# A minibinder and a Cellvibrio helicase

The starting design was a 69-residue minibinder that laid its first helix across a Cellvibrio helicase, with two more helices in support. Every structure and binding outcome here was computed, not measured.

Target: MRMFLSAAFFMSAIALSASLPSPAAANSLKPFTTDGCSLWIDGTPEQPHLWRHCCVAHDLAYWQGGTKADRQQADADILACVKQAQGPGMAQYMYANVRWGGSPYWMSSYRWGYGWNYLDGIWPRGYKLPTAEEQAQIAAQLPAAQALMARDIELYPASKDKEPTPAPAN

Starting binder: SEEYRRALLDELDDIERAFRELASSSSSSSSARSIARPPIAITGILRKIVRRDRGINPFALRAFIKRFL

This is the structural model for those sequences.
Amino acid sequence: MRMFLSAAFFMSAIALSASLPSPAAANSLKPFTTDGCSLWIDGTPEQPHLWRHCCVAHDLAYWQGGTKADRQQADADILACVKQAQGPGMAQYMYANVRWGGSPYWMSSYRWGYGWNYLDGIWPRGYKLPTAEEQAQIAAQLPAAQALMARDIELYPASKDKEPTPAPAN
Amino acid sequence: SEEYRRALLDELDDIERAFRELASSSSSSSSARSIARPPIAITGILRKIVRRDRGINPFALRAFIKRFL
């Protein structure tokens, strides 16, 4: 038989915990945005958005952030995507540049984890594994982010597999 | 602080690896080698700064990167 004093103490402890400023330490995920390839071209003059979708998918992963392994996978994915869309030369060039420019330790708008604040306390967020609360924020925003990505691809299609015509401008 | 410095050194190693990989790629080797040299040199300079500055912090590093990158 539980004592009423034990139940009152437990309720008081919960109430005290609920009154603490827990959101002051919580990070808030910004809405997903993308402008295609950051500081780079999205395609060729003939197919001006040829690999834009590779950058958009990469931005979606970068927005969420995560572990160092997660970033390595995202960078490997853009390498493979650009290799398929254009070729190994462009793919390797872009891969090297995202390895440099995408570090979560740079204060940039296109860094790994750019949907989060740069700092987690007094140090960079870095490759922090998202907490359960942070994962819930990602899950809540992911449908809107995926819809924005789909709209971007619709507005800026990589040219279909239509054979290159003689000259785009005649 | 020491964990931050180690993380920065690991990042610079990863960056250098990626550009050395670009430079040795057979798919576009002559242009790739020329493009890769400045980033490799810059990572070497940054590595020396990070190793020598026990008080390095994100704002000091940002100022250096913006000045030289």

On helix 1, E11 formed salt bridges with the target's K68 and R71, and D14 with its K68 and R99. Around them, nonpolar side chains met an aromatic stretch of target, including Y93, W100, Y105 and W123. Helix 2 also reached Y93 and W100, while helix 3 covered W106 and M107. Each mutant was compared with the reference, the best design up to that point.

## 1. L61->M, F64->H

In helix 3, L61 rested on the target's W106, and F64 had no lasting partner. In this mutant, the binder's predicted hold was stronger, and it became the reference. M61 stayed on W106, now joined by the binder's L8, while its P39 left the target's W100. Flexible methionine may have suited the ring better, though H64 could also have contributed.

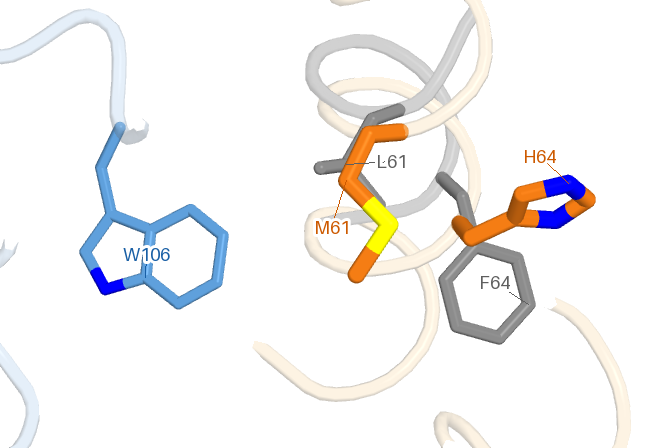
L61->M and F64->H with the target's W106, showing old side chains in gray, new ones in orange and target residues in blue. The close-ups each come from a single predicted structure, whose polar contacts are dashed; the description keeps to bonds found in a majority of the models.

## 2. Y4->L, F19->A, L22->F, I56->K

Along helix 1, Y4 touched the target's Y105, W123 and P124; F19 its A96, N97 and W100; and L22 its Q92, Y93 and A96. Loop residue I56 grazed its W123. The mutant was predicted to bind far worse. It could not be placed reliably, perhaps because two aromatic supports were gone.

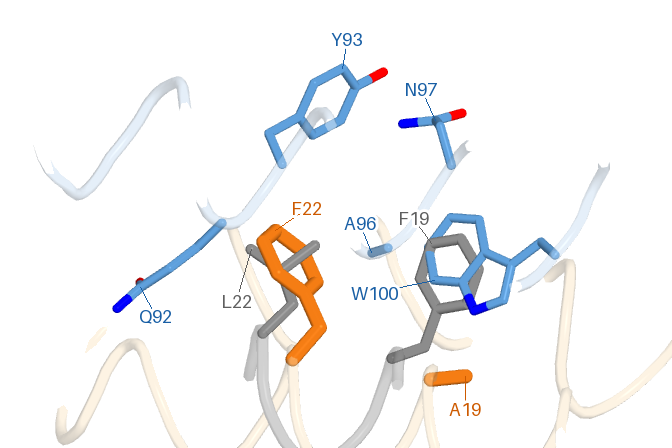
L22->F and F19->A with the target's Q92, Y93, A96, N97 and W100.

## 3. S1->L, E21->Q

Terminal S1 lay against the target's W123, and E21, in helix 1, brushed its Q92 and Y95. The computed verdict on binding was strongly unfavorable. Both new residues kept the same partners, so the contacts offered no explanation.

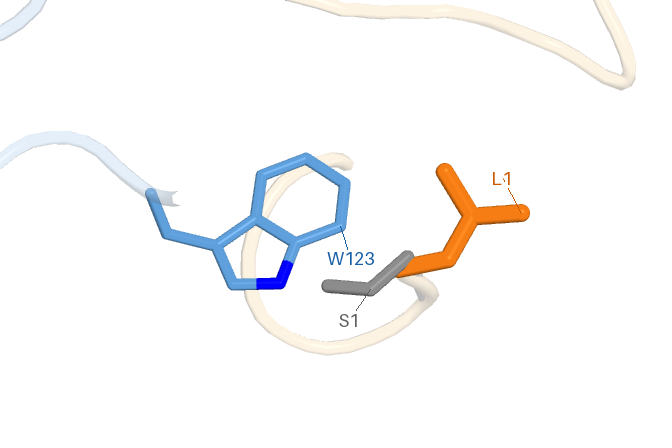
S1->L beside the target's W123.

## 4. Y4->M, D14->W, I15->A, I35->W

Y4 met the target's Y105, W123 and P124, D14 paired with its K68 and R99, and I15 touched its W100. From helix 2, I35 reached its Y93. Predicted binding suffered badly, and no dependable pose emerged. Exchanging a carboxylate between two positive charges for a bulky neutral ring was one plausible cause.

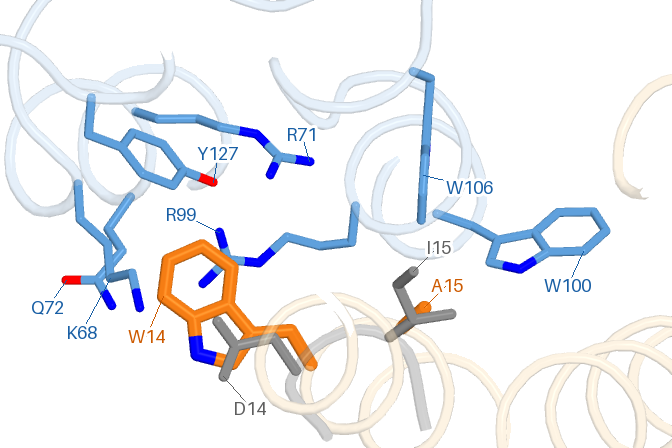
D14->W and I15->A with target residues including K68, R99 and W100.

## 5. E11->K, F59->K

Besides its salt bridges, E11 hydrogen-bonded to the target's S103 and Y127. F59, in helix 3, leaned on the target's M107. The binder bearing both lysines was expected to engage far less tightly than the reference. Its placement was uncertain, and K11 would probably have been repelled by the target's K68 and R71.

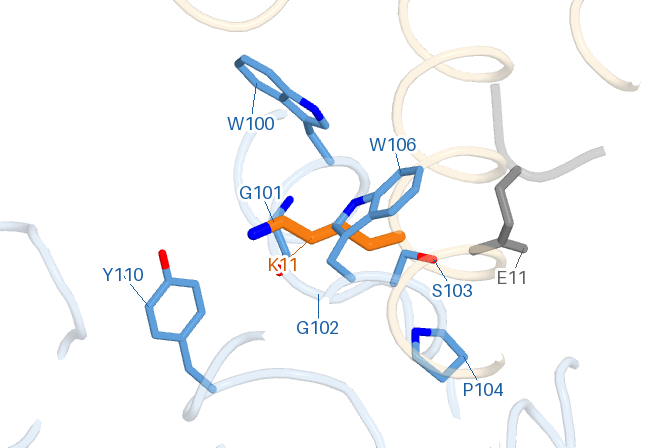
E11->K laid onto the reference pose, near the target's W100, S103 and W106.

## 6. I15->W, R62->V

I15 sat against the target's W100, and R62, in helix 3, against its M107. The prediction marked this pair as sharply affinity-reducing. Both contacts survived, leaving the loss unexplained, although tryptophan may have been too bulky at position 15.

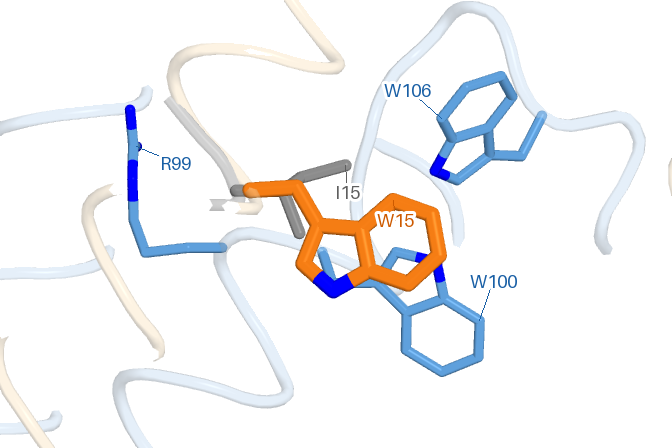
I15->W with the target's R99, W100 and W106.

## 7. E3->A, P38->R, N57->T, F59->D

E3 in helix 1 and P38 in helix 2 had no regular partners. Loop residue N57 skimmed the target's W123, and F59 touched its M107. The modelled hold was essentially unchanged, so the reference stayed. None of the new residues engaged the target steadily, suggesting that the ring at 59 was dispensable.

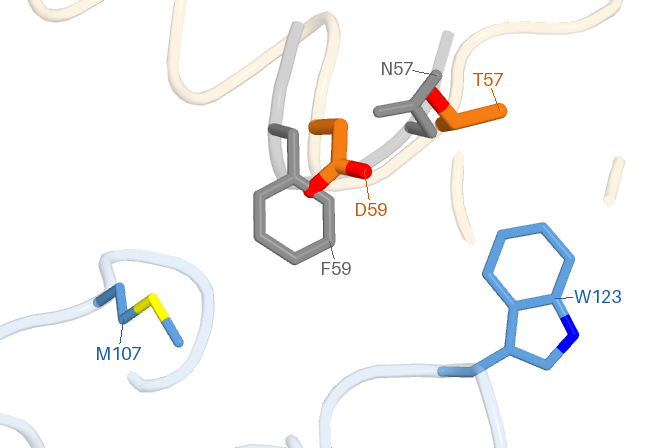
F59->D and N57->T with the target's M107 and W123.

## 8. I35->F, R62->D

I35 contacted the target's Y93, and R62 its M107. This mutant was predicted to bind better, and both replacements were carried forward. F35 spanned the target's W40, Y93 and N97, the binder's A32 gained a backbone hydrogen bond to Y93, and D62 remained on M107. The broader ring, the reversed charge or both may have helped.

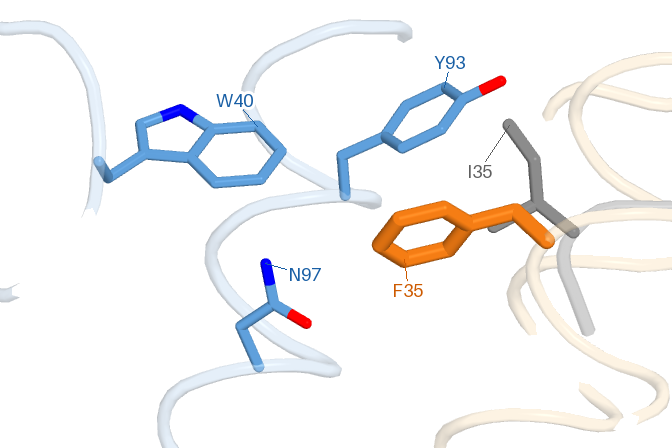
I35->F with the target's W40, Y93 and N97.

## 9. S27->A, S28->A

Neither serine, in the loop after helix 1, made a persistent target contact. Computed binding was largely unaffected, and the reference stood. A27 settled on the target's P88, and A28 brushed its G89 and Q92. Such gains may have been offset as the binder's A32 lost its hydrogen bond and F35 left the target's W40.

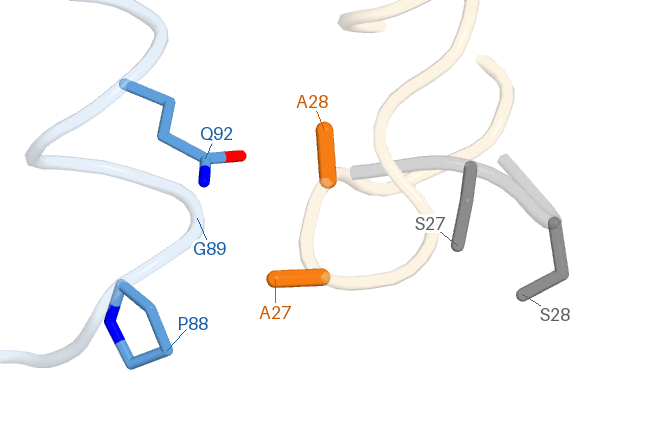
S27->A and S28->A near the target's P88, G89 and Q92, with the old binder laid onto the new pose.

## 10. I15->T, S27->A, P38->H, P39->M

I15 touched the target's W100 and W106, while S27 and the two helix 2 prolines lacked steady partners. This binder was predicted to engage more tightly than the reference and took its place. T15 kept only W100, M39 joined it there, and A27 met the target's P88. The binder's E11 and L12 also reached W106. Removing prolines may have steadied helix 2 while methionine added nonpolar contact, but neither effect was isolated.

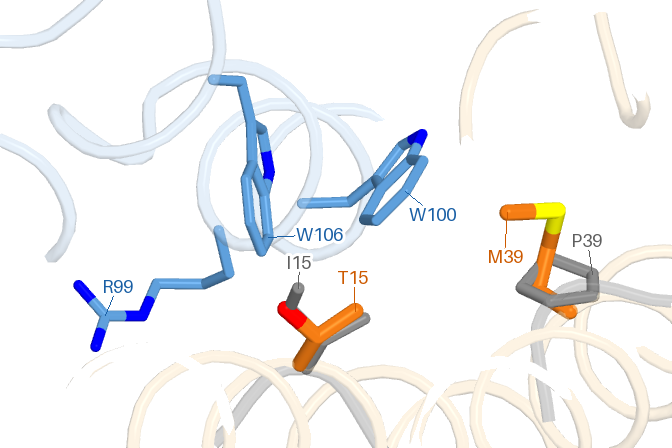
I15->T and P39->M with the target's R99, W100 and W106.

## 11. E11->Y, A18->T, L22->W, M61->I

E11 held its polar network around the target's K68 and R71. Further along helix 1, A18 faced the target's A96 and R99, and L22 its Q92, Y93 and A96, while M61 lay on its W106. The set was computed to be heavily affinity-reducing. No trustworthy pose remained, possibly through lost salt bridges or crowding by larger side chains.

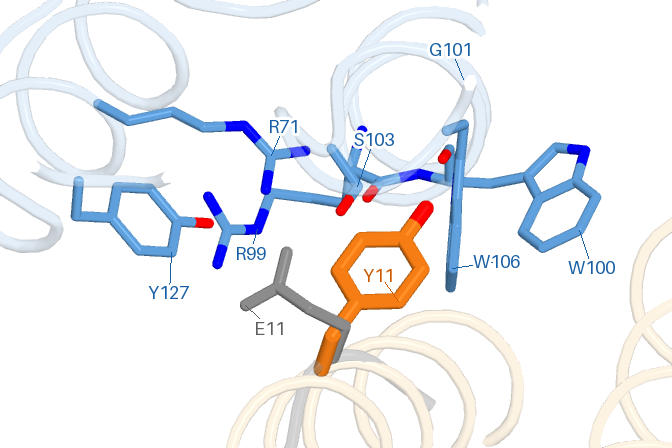
E11->Y laid onto the reference pose, near the target's R71, S103 and Y127.

## 12. F35->V, F59->D

F35 rested on the target's Y93, and F59 on its M107. The predicted hold hardly changed, and the reference was kept. V35 still reached Y93, now alongside the binder's A32, and D59 only grazed M107. Apparently neither phenylalanine was essential here.

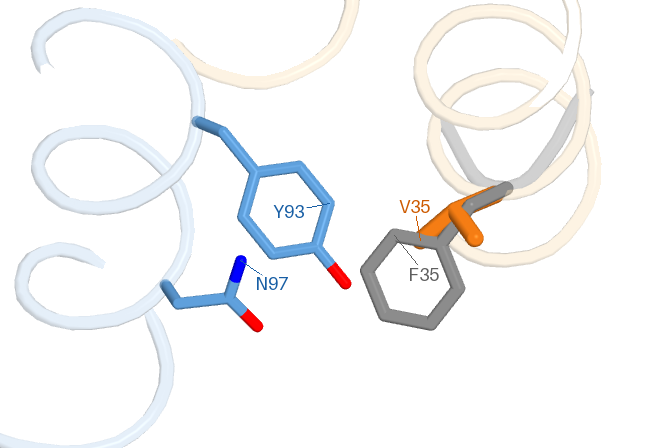
F35->V with the target's Y93 and N97.

## 13. S1->W, D62->M

S1 touched the target's W123, and D62 its M107. The mutant was expected to bind much worse. W1 stayed on W123 while the binder's P58 lost it, and M62 added the target's W106. Terminal bulk may have disturbed helix 3, or the aspartate may have mattered more than its contacts suggested.

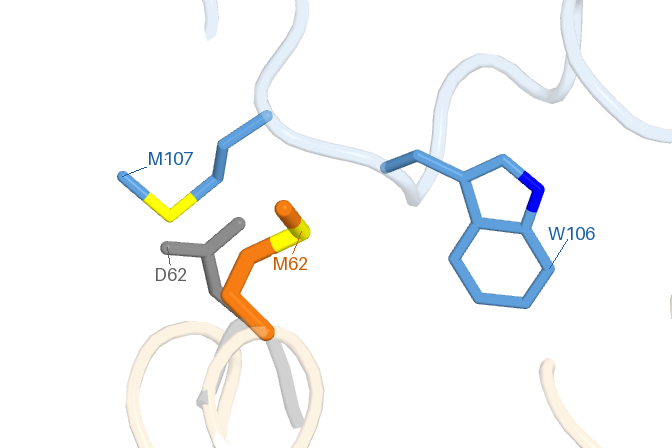
D62->M with the target's W106 and M107.

## 14. Y4->V, D62->L

Y4 nestled among the target's Y105, W123 and P124, with D62 on its M107. The predicted effect on binding was very unfavorable. L62 gained the target's W106, but the binder's E11 and L12 lost it, and V4 found no stable partner. Valine was probably too short to stand in for tyrosine.

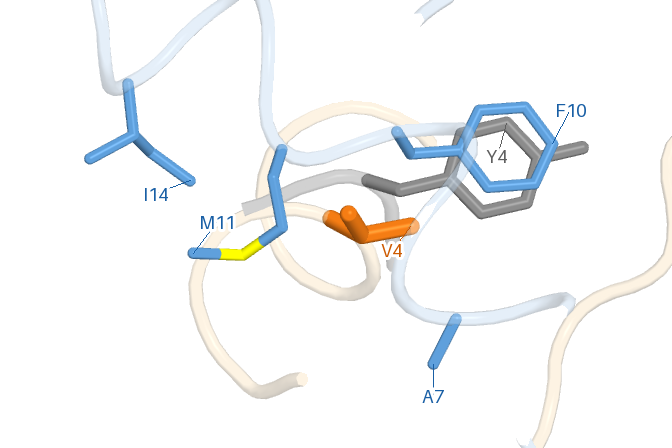
Y4->V with the target's A7, F10, M11 and I14, the old binder laid onto the new pose.

## 15. Y4->L, L8->A, A18->Q, D62->L

In helix 1, Y4 and L8 shared the target's Y105, and L8 also met its W106. A18 faced its A96 and R99, and D62 its M107. Modelled binding suffered greatly, with no convincing placement. Trimming positions 4 and 8 may have loosened that end of the helix, though the other replacements could share the blame.

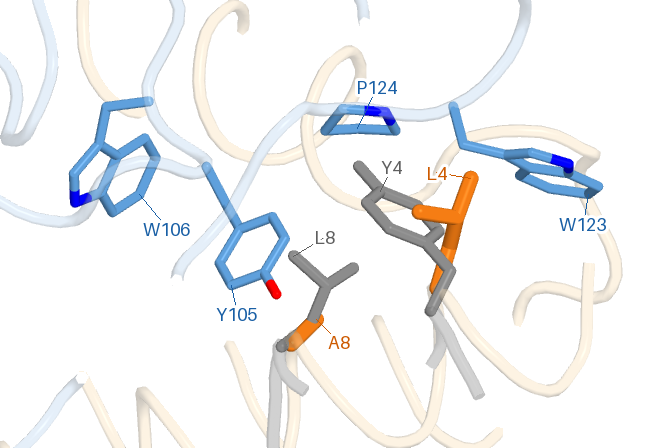
Y4->L and L8->A with the target's Y105, W106, W123 and P124.

## 16. T15->I, F59->D

T15 lay on the target's W100, and F59 on its M107. This binder was predicted to engage about as tightly as the reference, which remained. I15 added the target's W106 as the binder's E11 and L12 withdrew from it, perhaps an even trade. D59 again just skimmed M107.

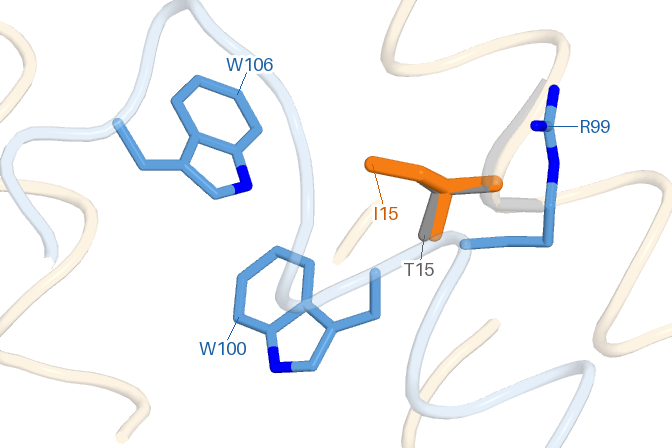
T15->I with the target's R99, W100 and W106.

## 17. T15->I, A27->S

T15 contacted the target's W100, and A27 its P88. Restoring both starting residues was computed to be roughly affinity-neutral, and the reference held. I15 and S27 kept those partners, suggesting that mutant 10 owed more to its proline replacements.

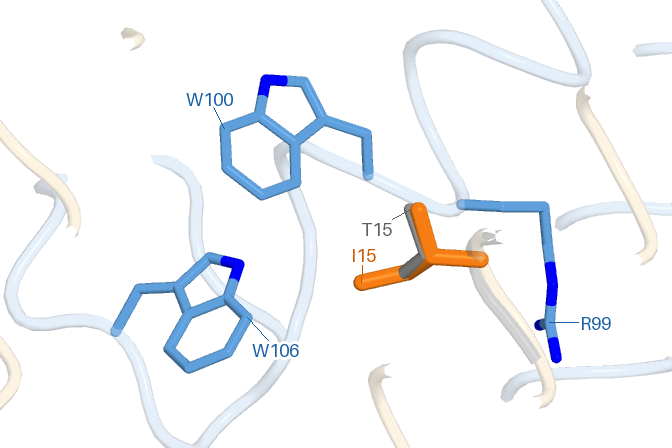
T15->I beside the target's R99, W100 and W106.

## 18. F35->I, D62->V

F35 met the target's Y93, and D62 its M107. The mutant's predicted hold was weaker. Both contacts persisted, though the binder's L12 left the target's W106. Since valine had been tolerated at 35, losing the aspartate seemed the likelier cause.

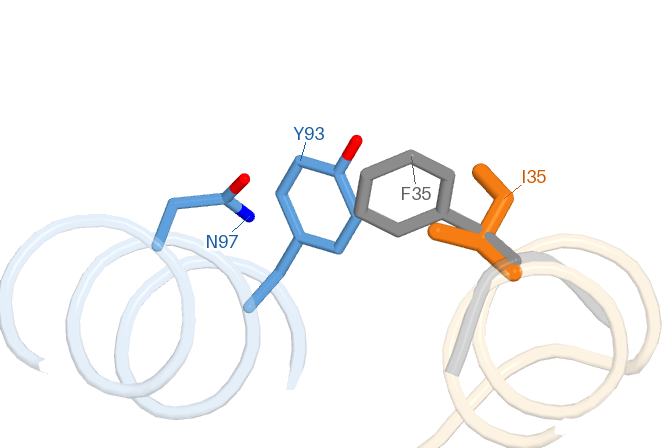
F35->I with the target's Y93 and N97.

## The resulting design and its interface

The best design was mutant 10, predicted to bind far better than the start. It carried I15->T, S27->A, I35->F, P38->H, P39->M, L61->M, R62->D and F64->H.

Final binder: SEEYRRALLDELDDTERAFRELASSSASSSSARSFARHMIAITGILRKIVRRDRGINPFAMDAHIKRFL

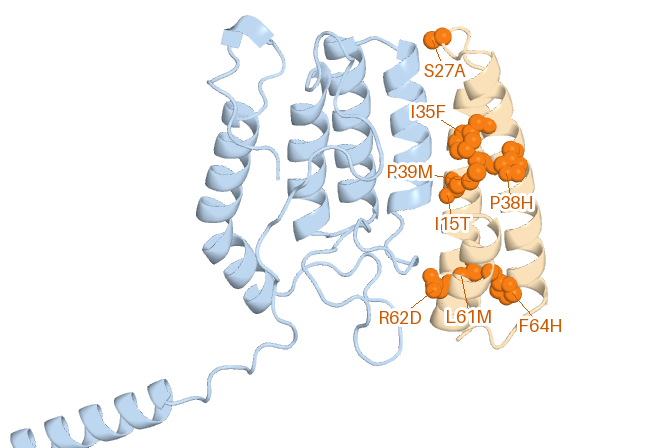
The final complex, with the target pale blue, the binder pale orange and side chains differing from the start as orange spheres.

So what did this target want? The predictions favored acidic binder residues at 11 and 14, facing the target's K68, R71 and R99. Around them they favored aromatic Y4 and F19, aliphatic L8 and L22, a small A18, and threonine or isoleucine at 15. Because replacements always came in groups, these preferences remained inferences.

In the supporting helices, the predictions favored replacing the prolines at 38 and 39, with methionines at 39 and 61 against the target's W100 and W106, a nonpolar residue at 35 against its Y93, and aspartate at 62. Binder positions 27 and 59 were permissive. The changes to avoid, each seen only in mutants with weaker predicted binding, were removing either helix 1 salt-bridging acid, giving up the rings at 4 or 19, adding bulk at 1 or 15, and making 62 hydrophobic.